Q: The target is a short-chain dehydrogenase from Exiguobacterium: MPYTHEFGMLDSTNRQSSYDTYTPEHFDCVSVDGEWVDEFIEELNEMRTYFHSYDRPGFGLDECGITLIPYESLALFYQVVKAMMYTHESEQLNRLISKITQAQVDKKDMIHFGL

The starting minibinder is: MTEAEMNPAERADFERTKRRLRREHRAFVEETGGHSPYTPEQAEERIVDKALKDVARARRRAQ

Structure prediction before any mutation:
Amino acid sequence: MPYTHEFGMLDSTNRQSSYDTYTPEHFDCVSVDGEWVDEFIEELNEMRTYFHSYDRPGFGLDECGITLIPYESLALFYQVVKAMMYTHESEQLNRLISKITQAQVDKKDMIHFGL
Amino acid sequence: MTEAEMNPAERADFERTKRRLRREHRAFVEETGGHSPYTPEQAEERIVDKALKDVARARRRAQ
């Protein structure tokens, strides 16, 4: 079973205070190989996020948990992933950029599932 | 990570990473009561795959 991360969009009309179950299929996730994420995850250390609950502010992605990425942080997320795409061709990164862009247009938070 | 044999230092790092990932997963489950769509065997395979990739990445960066 390969190590991947999942990135999806949260529904702004049914926002929960906490997201405790690994259910990437509920959030229209795109799957990204862990090797790609491992290459950019440290560049997200300044990106404000929440670890599985909006009561738990933090920074970056939770390697082994669920991360909530607020709409306000998507510009930084986009910039980091886009920078990686200038030197690498990947269908998964193309799908991730598209998902981030869609969330930005729709003004939605994103959800991330780690290991 | 390749299927190549690890040297003793790399093997130690591999085992240490697996122990860390198992602990962090356990802590998340305990804190949240969270569930996974992965069977215990699949979850372990993901941990092994990540740990192998960590060793491979460390090897590349040391060169």

A: All structures and effects described here come from computed predictions, not measurements.

Q: Could E45V with K50Q give the binder a tighter hold on the target?

A: No, a far looser hold is predicted. In the binder's second helix, Glu45 hydrogen-bonds to the backbone of target Met1, while Lys50 forms salt bridges with target Asp38 and Glu63. Valine cannot make that hydrogen bond, and glutamine lacks the charge. The mutant has no reliable pose, and either mutation could be responsible.

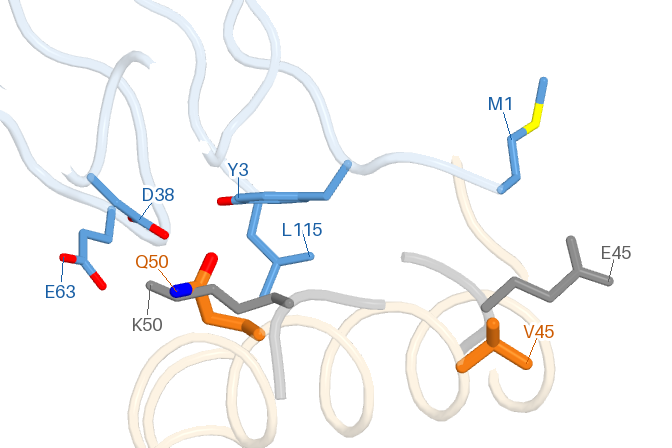
K50Q and E45V near target Met1, Asp38 and Glu63, with old side chains gray, new ones orange and target residues blue. Throughout, dashed lines are the polar contacts of just the one model drawn; the text goes by what most predictions agree on, which may be fewer bonds.

Q: Tell me if E31Q with E45F compromises binding.

A: Yes, predicted binding is severely compromised. Glu31, in the binder's first helix, pairs with target Arg56. Glutamine removes its charge, while phenylalanine at 45 cannot hydrogen-bond to target Met1. Without a dependable pose, these remain possible explanations.

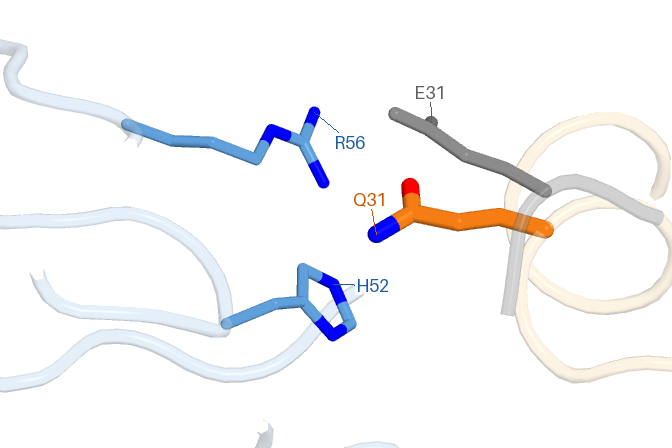
E31Q beside target His52 and Arg56.

Q: Is P37I with R46Y favourable for binding?

A: No, it is predicted to be highly unfavourable. Binder Pro37, in the loop between the helices, rests against target Tyr22. Binder Arg46, in the second helix, touches target Met1 and Leu115 and hydrogen-bonds to the Gly114 backbone. A rigid tyrosine may fit poorly there, but the mutant cannot be placed with confidence.

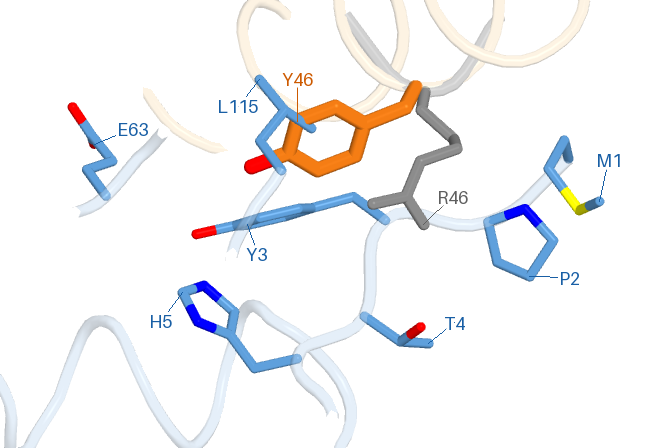
R46Y laid onto the parent's pose, near target Met1 and Leu115.

Q: Assess whether P37M with R57K damages binding.

A: It doesn't; predicted binding improves. Binder Met37 makes a backbone-to-backbone hydrogen bond with target Tyr22, perhaps helped by removing proline's constraint on the loop. In the second helix, Lys57 keeps arginine's salt bridge to target Glu39 but loses its bond to the Asp38 backbone. The credit cannot be divided, and both mutations enter the parent sequence.

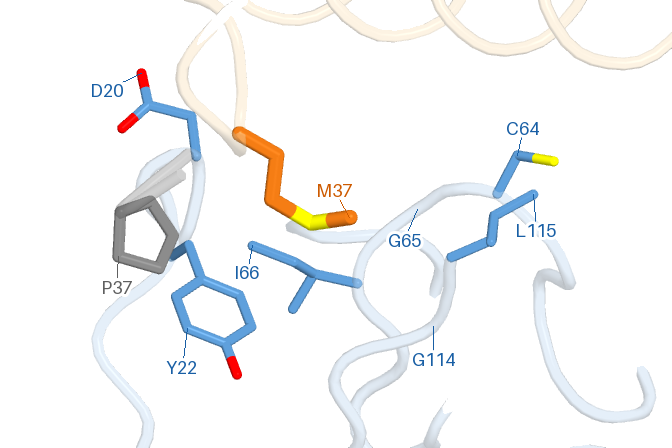
P37M near target Asp20 and Tyr22, with the old binder laid onto the new pose.

Q: Would dropping E31D with R46S mean missing a better binder?

A: No, predicted binding declines steeply, with no trustworthy pose. The shorter aspartate may struggle to reach target Arg56. Serine gives up the reach that lets binder Arg46 hydrogen-bond to the backbone of target Pro2, Thr4 and Gly114. This mutant cannot separate the two effects.

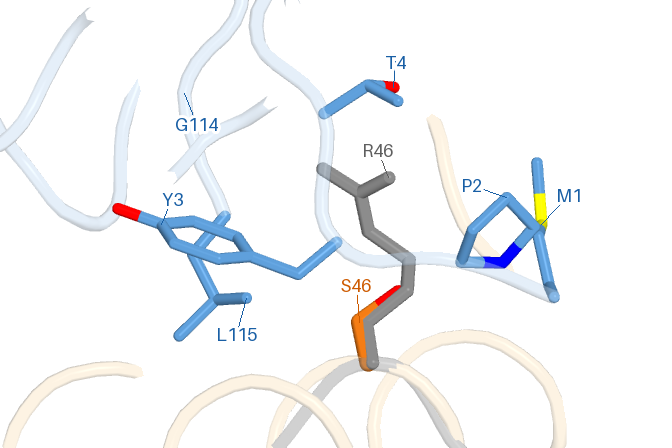
R46S laid onto the parent's pose, near target Pro2, Thr4 and Gly114.

Q: Could M6L with E24K tighten the hold?

A: Yes, a tighter hold is predicted. Binder Glu24, in the first helix, sits near the like-charged target Glu63; lysine turns that repulsion into a salt bridge and still touches target Cys64. Binder His25 gains contacts with target Cys64 and Leu115, though binder Met37 loses its backbone bond. Position 6 has no lasting target contact either way, so E24K is the likelier cause. Both join the parent sequence.

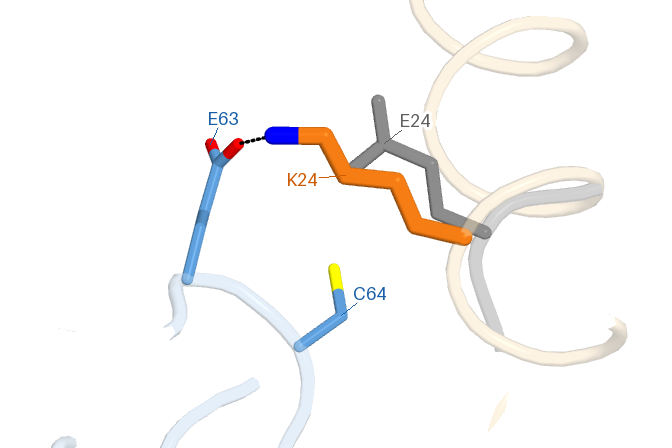
E24K beside target Glu63 and Cys64.

Q: Tell me if R46M with D49E compromises binding.

A: Yes, badly, according to the prediction. Binder Met46 still touches target Met1 and Leu115 but lacks arginine's hydrogen bonds. Nearby, binder Asp49 bonds to the backbone of target Tyr3, whereas the longer glutamate only leans against Pro2 and Tyr3. Binder His25 also loses its contacts, leaving several possible causes.

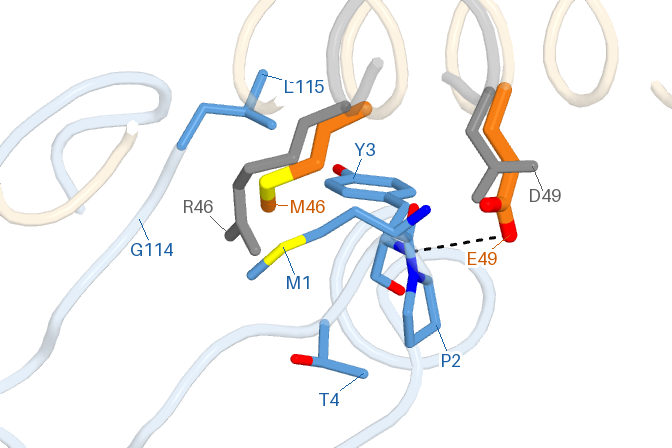
R46M and D49E near target Met1, Pro2, Tyr3 and Leu115.

Q: Is E45Q a favourable change?

A: It is predicted to be neutral. Binder Glu45 hydrogen-bonds to the backbone of target Met1, while glutamine makes no persistent contact. That bond therefore seems dispensable here, and its loss alone may not explain the earlier valine and phenylalanine mutants. The parent sequence keeps Glu45.

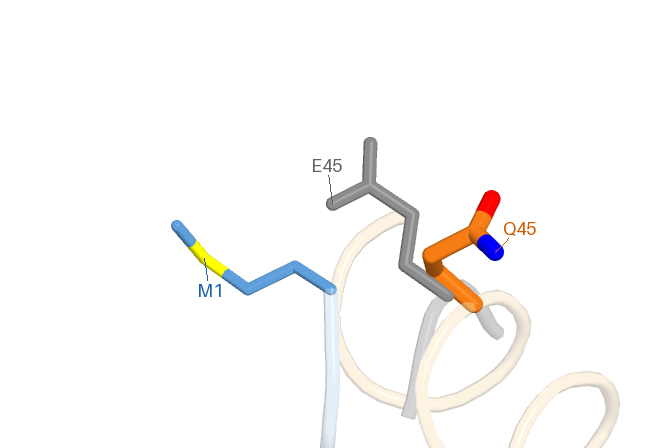
E45Q beside target Met1.

Q: Assess whether F28L with Q42M damages binding.

A: It does; predicted binding suffers greatly. Phe28, in the binder's first helix, spans target Asp20, His52, Gly65 and Ile66, but the smaller leucine reaches only Gly65. Binder His25 loses its contacts too. Position 42, in the second helix, touches target Met1 as either residue, so losing the broad ring is the likelier cause.

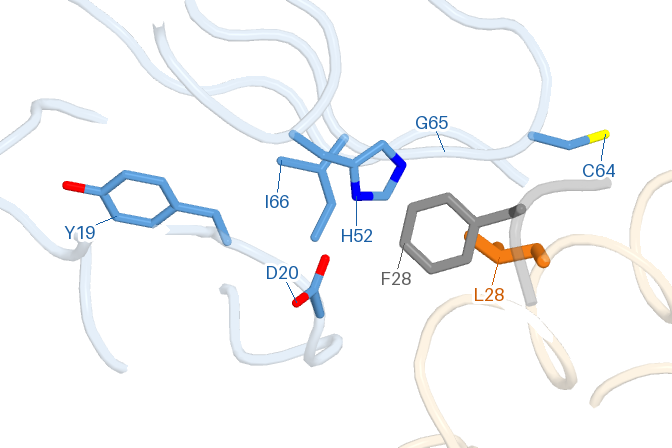
F28L among target Asp20, His52, Gly65 and Ile66.

Q: Would skipping H25Y mean missing a better binder?

A: No, binding is expected to fall sharply. His25, in the binder's first helix, lies against target Cys64 and Leu115 and hydrogen-bonds to the Leu115 backbone. Tyrosine merely grazes Cys64. This lone mutation suggests that the site needs histidine's compact ring and well-placed nitrogen.

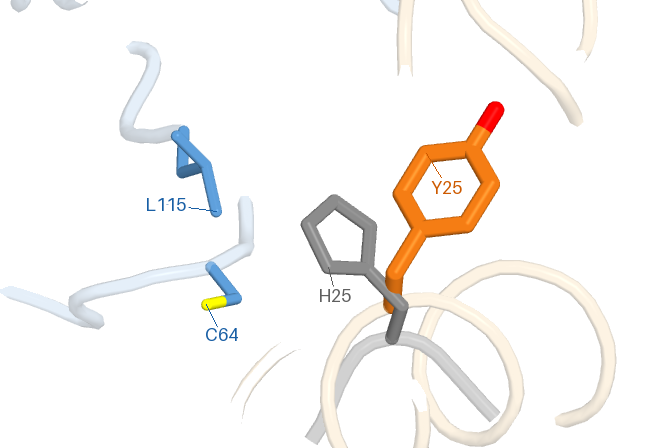
H25Y beside target Cys64 and Leu115.

Q: Could K24W with K50H tighten the hold?

A: No, the modelled hold is much looser, with no credible pose. Both binder lysines pair with target Glu63, and Lys50 also with Asp38. Bulky tryptophan and mostly uncharged histidine probably leave this acidic patch poorly matched.

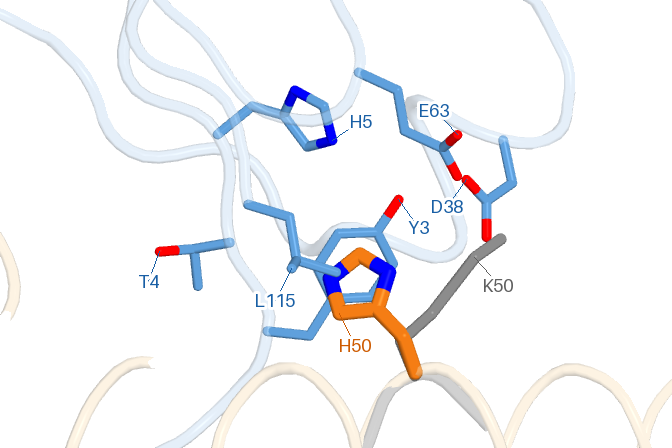
K50H laid onto the parent's pose, near target Tyr3, Asp38 and Glu63.

Q: Tell me if R46S alone compromises binding.

A: It doesn't; it strengthens predicted binding. Arginine's contacts give way to a backbone-to-backbone hydrogen bond with target Met1. Binder His35, in the loop, gains backbone bonds with target Asp20 and Tyr22, and binder Leu21 reaches target Cys64. A small residue may let the binder settle differently. The earlier decline with R46S could reflect E31D or the different parent. Ser46 enters the parent sequence.

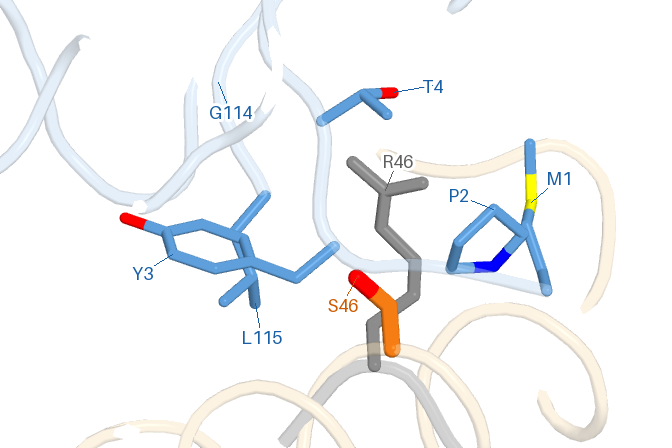
R46S near target Met1, Pro2, Thr4 and Gly114.

Q: Is D49N with R60A favourable?

A: No, it is computed to be very unfavourable, and the pose is uncertain. Binder Asp49 touches target Pro2 and accepts a hydrogen bond from the Tyr3 backbone, which neutral asparagine may do less well. Arg60, late in the binder's second helix, only brushes target Glu35. That points tentatively to D49N, although R60A also removes a positive charge near an acidic surface.

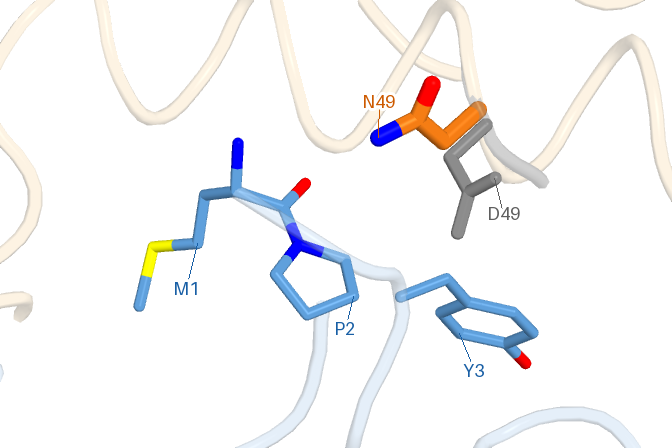
D49N laid onto the parent's pose, near target Pro2 and Tyr3.

Q: Assess whether K24N with M37I damages binding.

A: It does; predicted binding suffers heavily, and no convincing pose emerges. Asparagine cannot keep binder Lys24's salt bridge with target Glu63. Binder Met37 by now nestles against target Met1, Tyr22 and Leu115, where branched isoleucine may fit less easily. Either could matter.

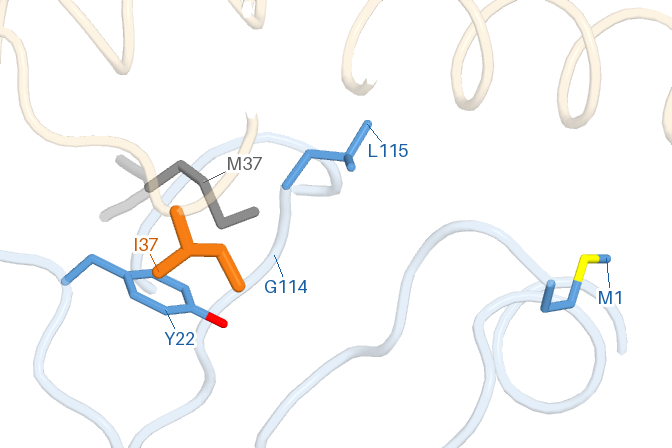
M37I near target Met1, Tyr22 and Leu115.

Q: Would dropping R20M with D54G mean missing a better binder?

A: No, predicted binding drops steeply, with no secure pose. Methionine removes the salt bridge from Arg20, in the binder's first helix, to target Glu63. Replacing binder Asp54 should ease repulsion from target Asp38, but glycine may destabilise the second helix.

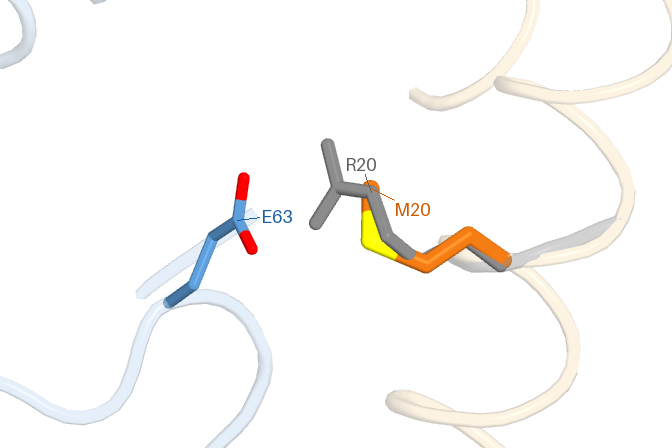
R20M laid onto the parent's pose, beside target Glu63.

Q: Could S46K with K57R tighten the hold?

A: No, a looser hold is predicted. Binder Lys46 touches target Met1 and Leu115 and bonds to the Pro2 backbone, but the backbone bonds of binder His35 disappear, as does binder Leu21's contact with target Cys64. Position 57 pairs with target Glu39 either way, so the likelier cause is a long side chain at 46 undoing the fit that serine allows.

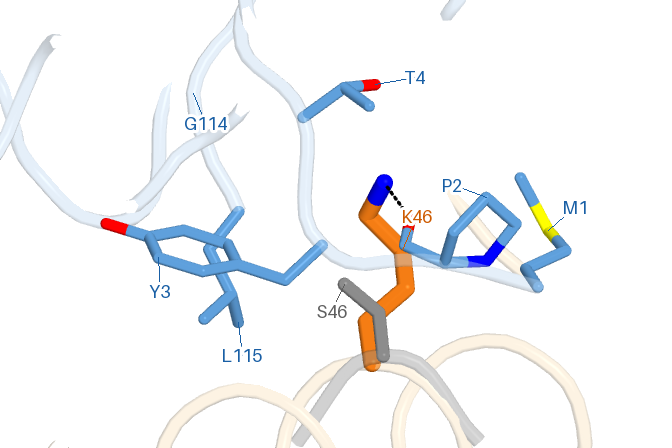
S46K near target Met1, Pro2 and Leu115.

Q: Tell me if K24A with Q42M compromises binding.

A: Yes, predicted binding is greatly compromised, and the binder adopts a different pose. Its Ala24 meets target Glu46 instead of Glu63 and Cys64, while its position 42 moves from target Met1 to Asp55 and Pro57. Losing the lysine's salt bridge is a plausible cause, though Q42M is never seen alone.

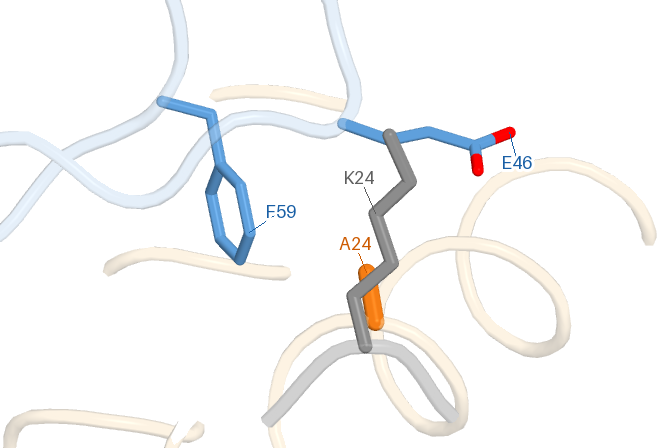
K24A near target Glu46 and Phe59, with the old binder laid onto the new pose.

Q: Which design is best overall?

A: The one carrying M6L, E24K, P37M, R46S and R57K. It is predicted to bind far better than the start, with a confidently modelled interface: MTEAELNPAERADFERTKRRLRRKHRAFVEETGGHSMYTPEQAEESIVDKALKDVAKARRRAQ

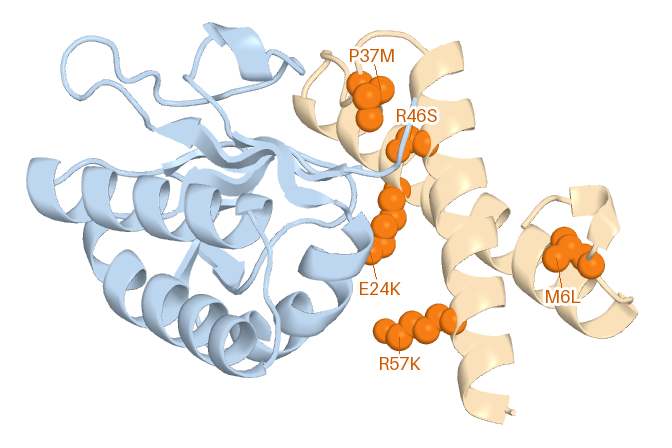
The final complex, with the target pale blue, the binder pale orange and side chains that differ from the start as orange spheres.

Q: What does this target want from a binder?

A: The predictions favour positive charge facing its acidic residues: binder Arg20, Lys24 and Lys50 around target Glu63, with Lys50 also reaching Asp38 and Lys57 meeting Glu39. Binder Glu31 supplies the opposite charge for target Arg56.

They also favour a broad aromatic ring at binder position 28, against target His52, Gly65 and Ile66; histidine at 25, beside target Cys64 and Leu115; and flexible methionine at 37, by target Tyr22. Along the target's first residues, they prefer a small serine at binder position 46 and aspartate at 49, while 45 tolerates glutamine.

The main things to avoid are tyrosine at 25, long side chains at 46, a smaller residue at 28 and loss of positive charge around target Glu63. Only the preferences for His25 over tyrosine and Ser46 over arginine, and the tolerance at 45, come from single mutations; the rest are inferred from pairs and modelled contacts.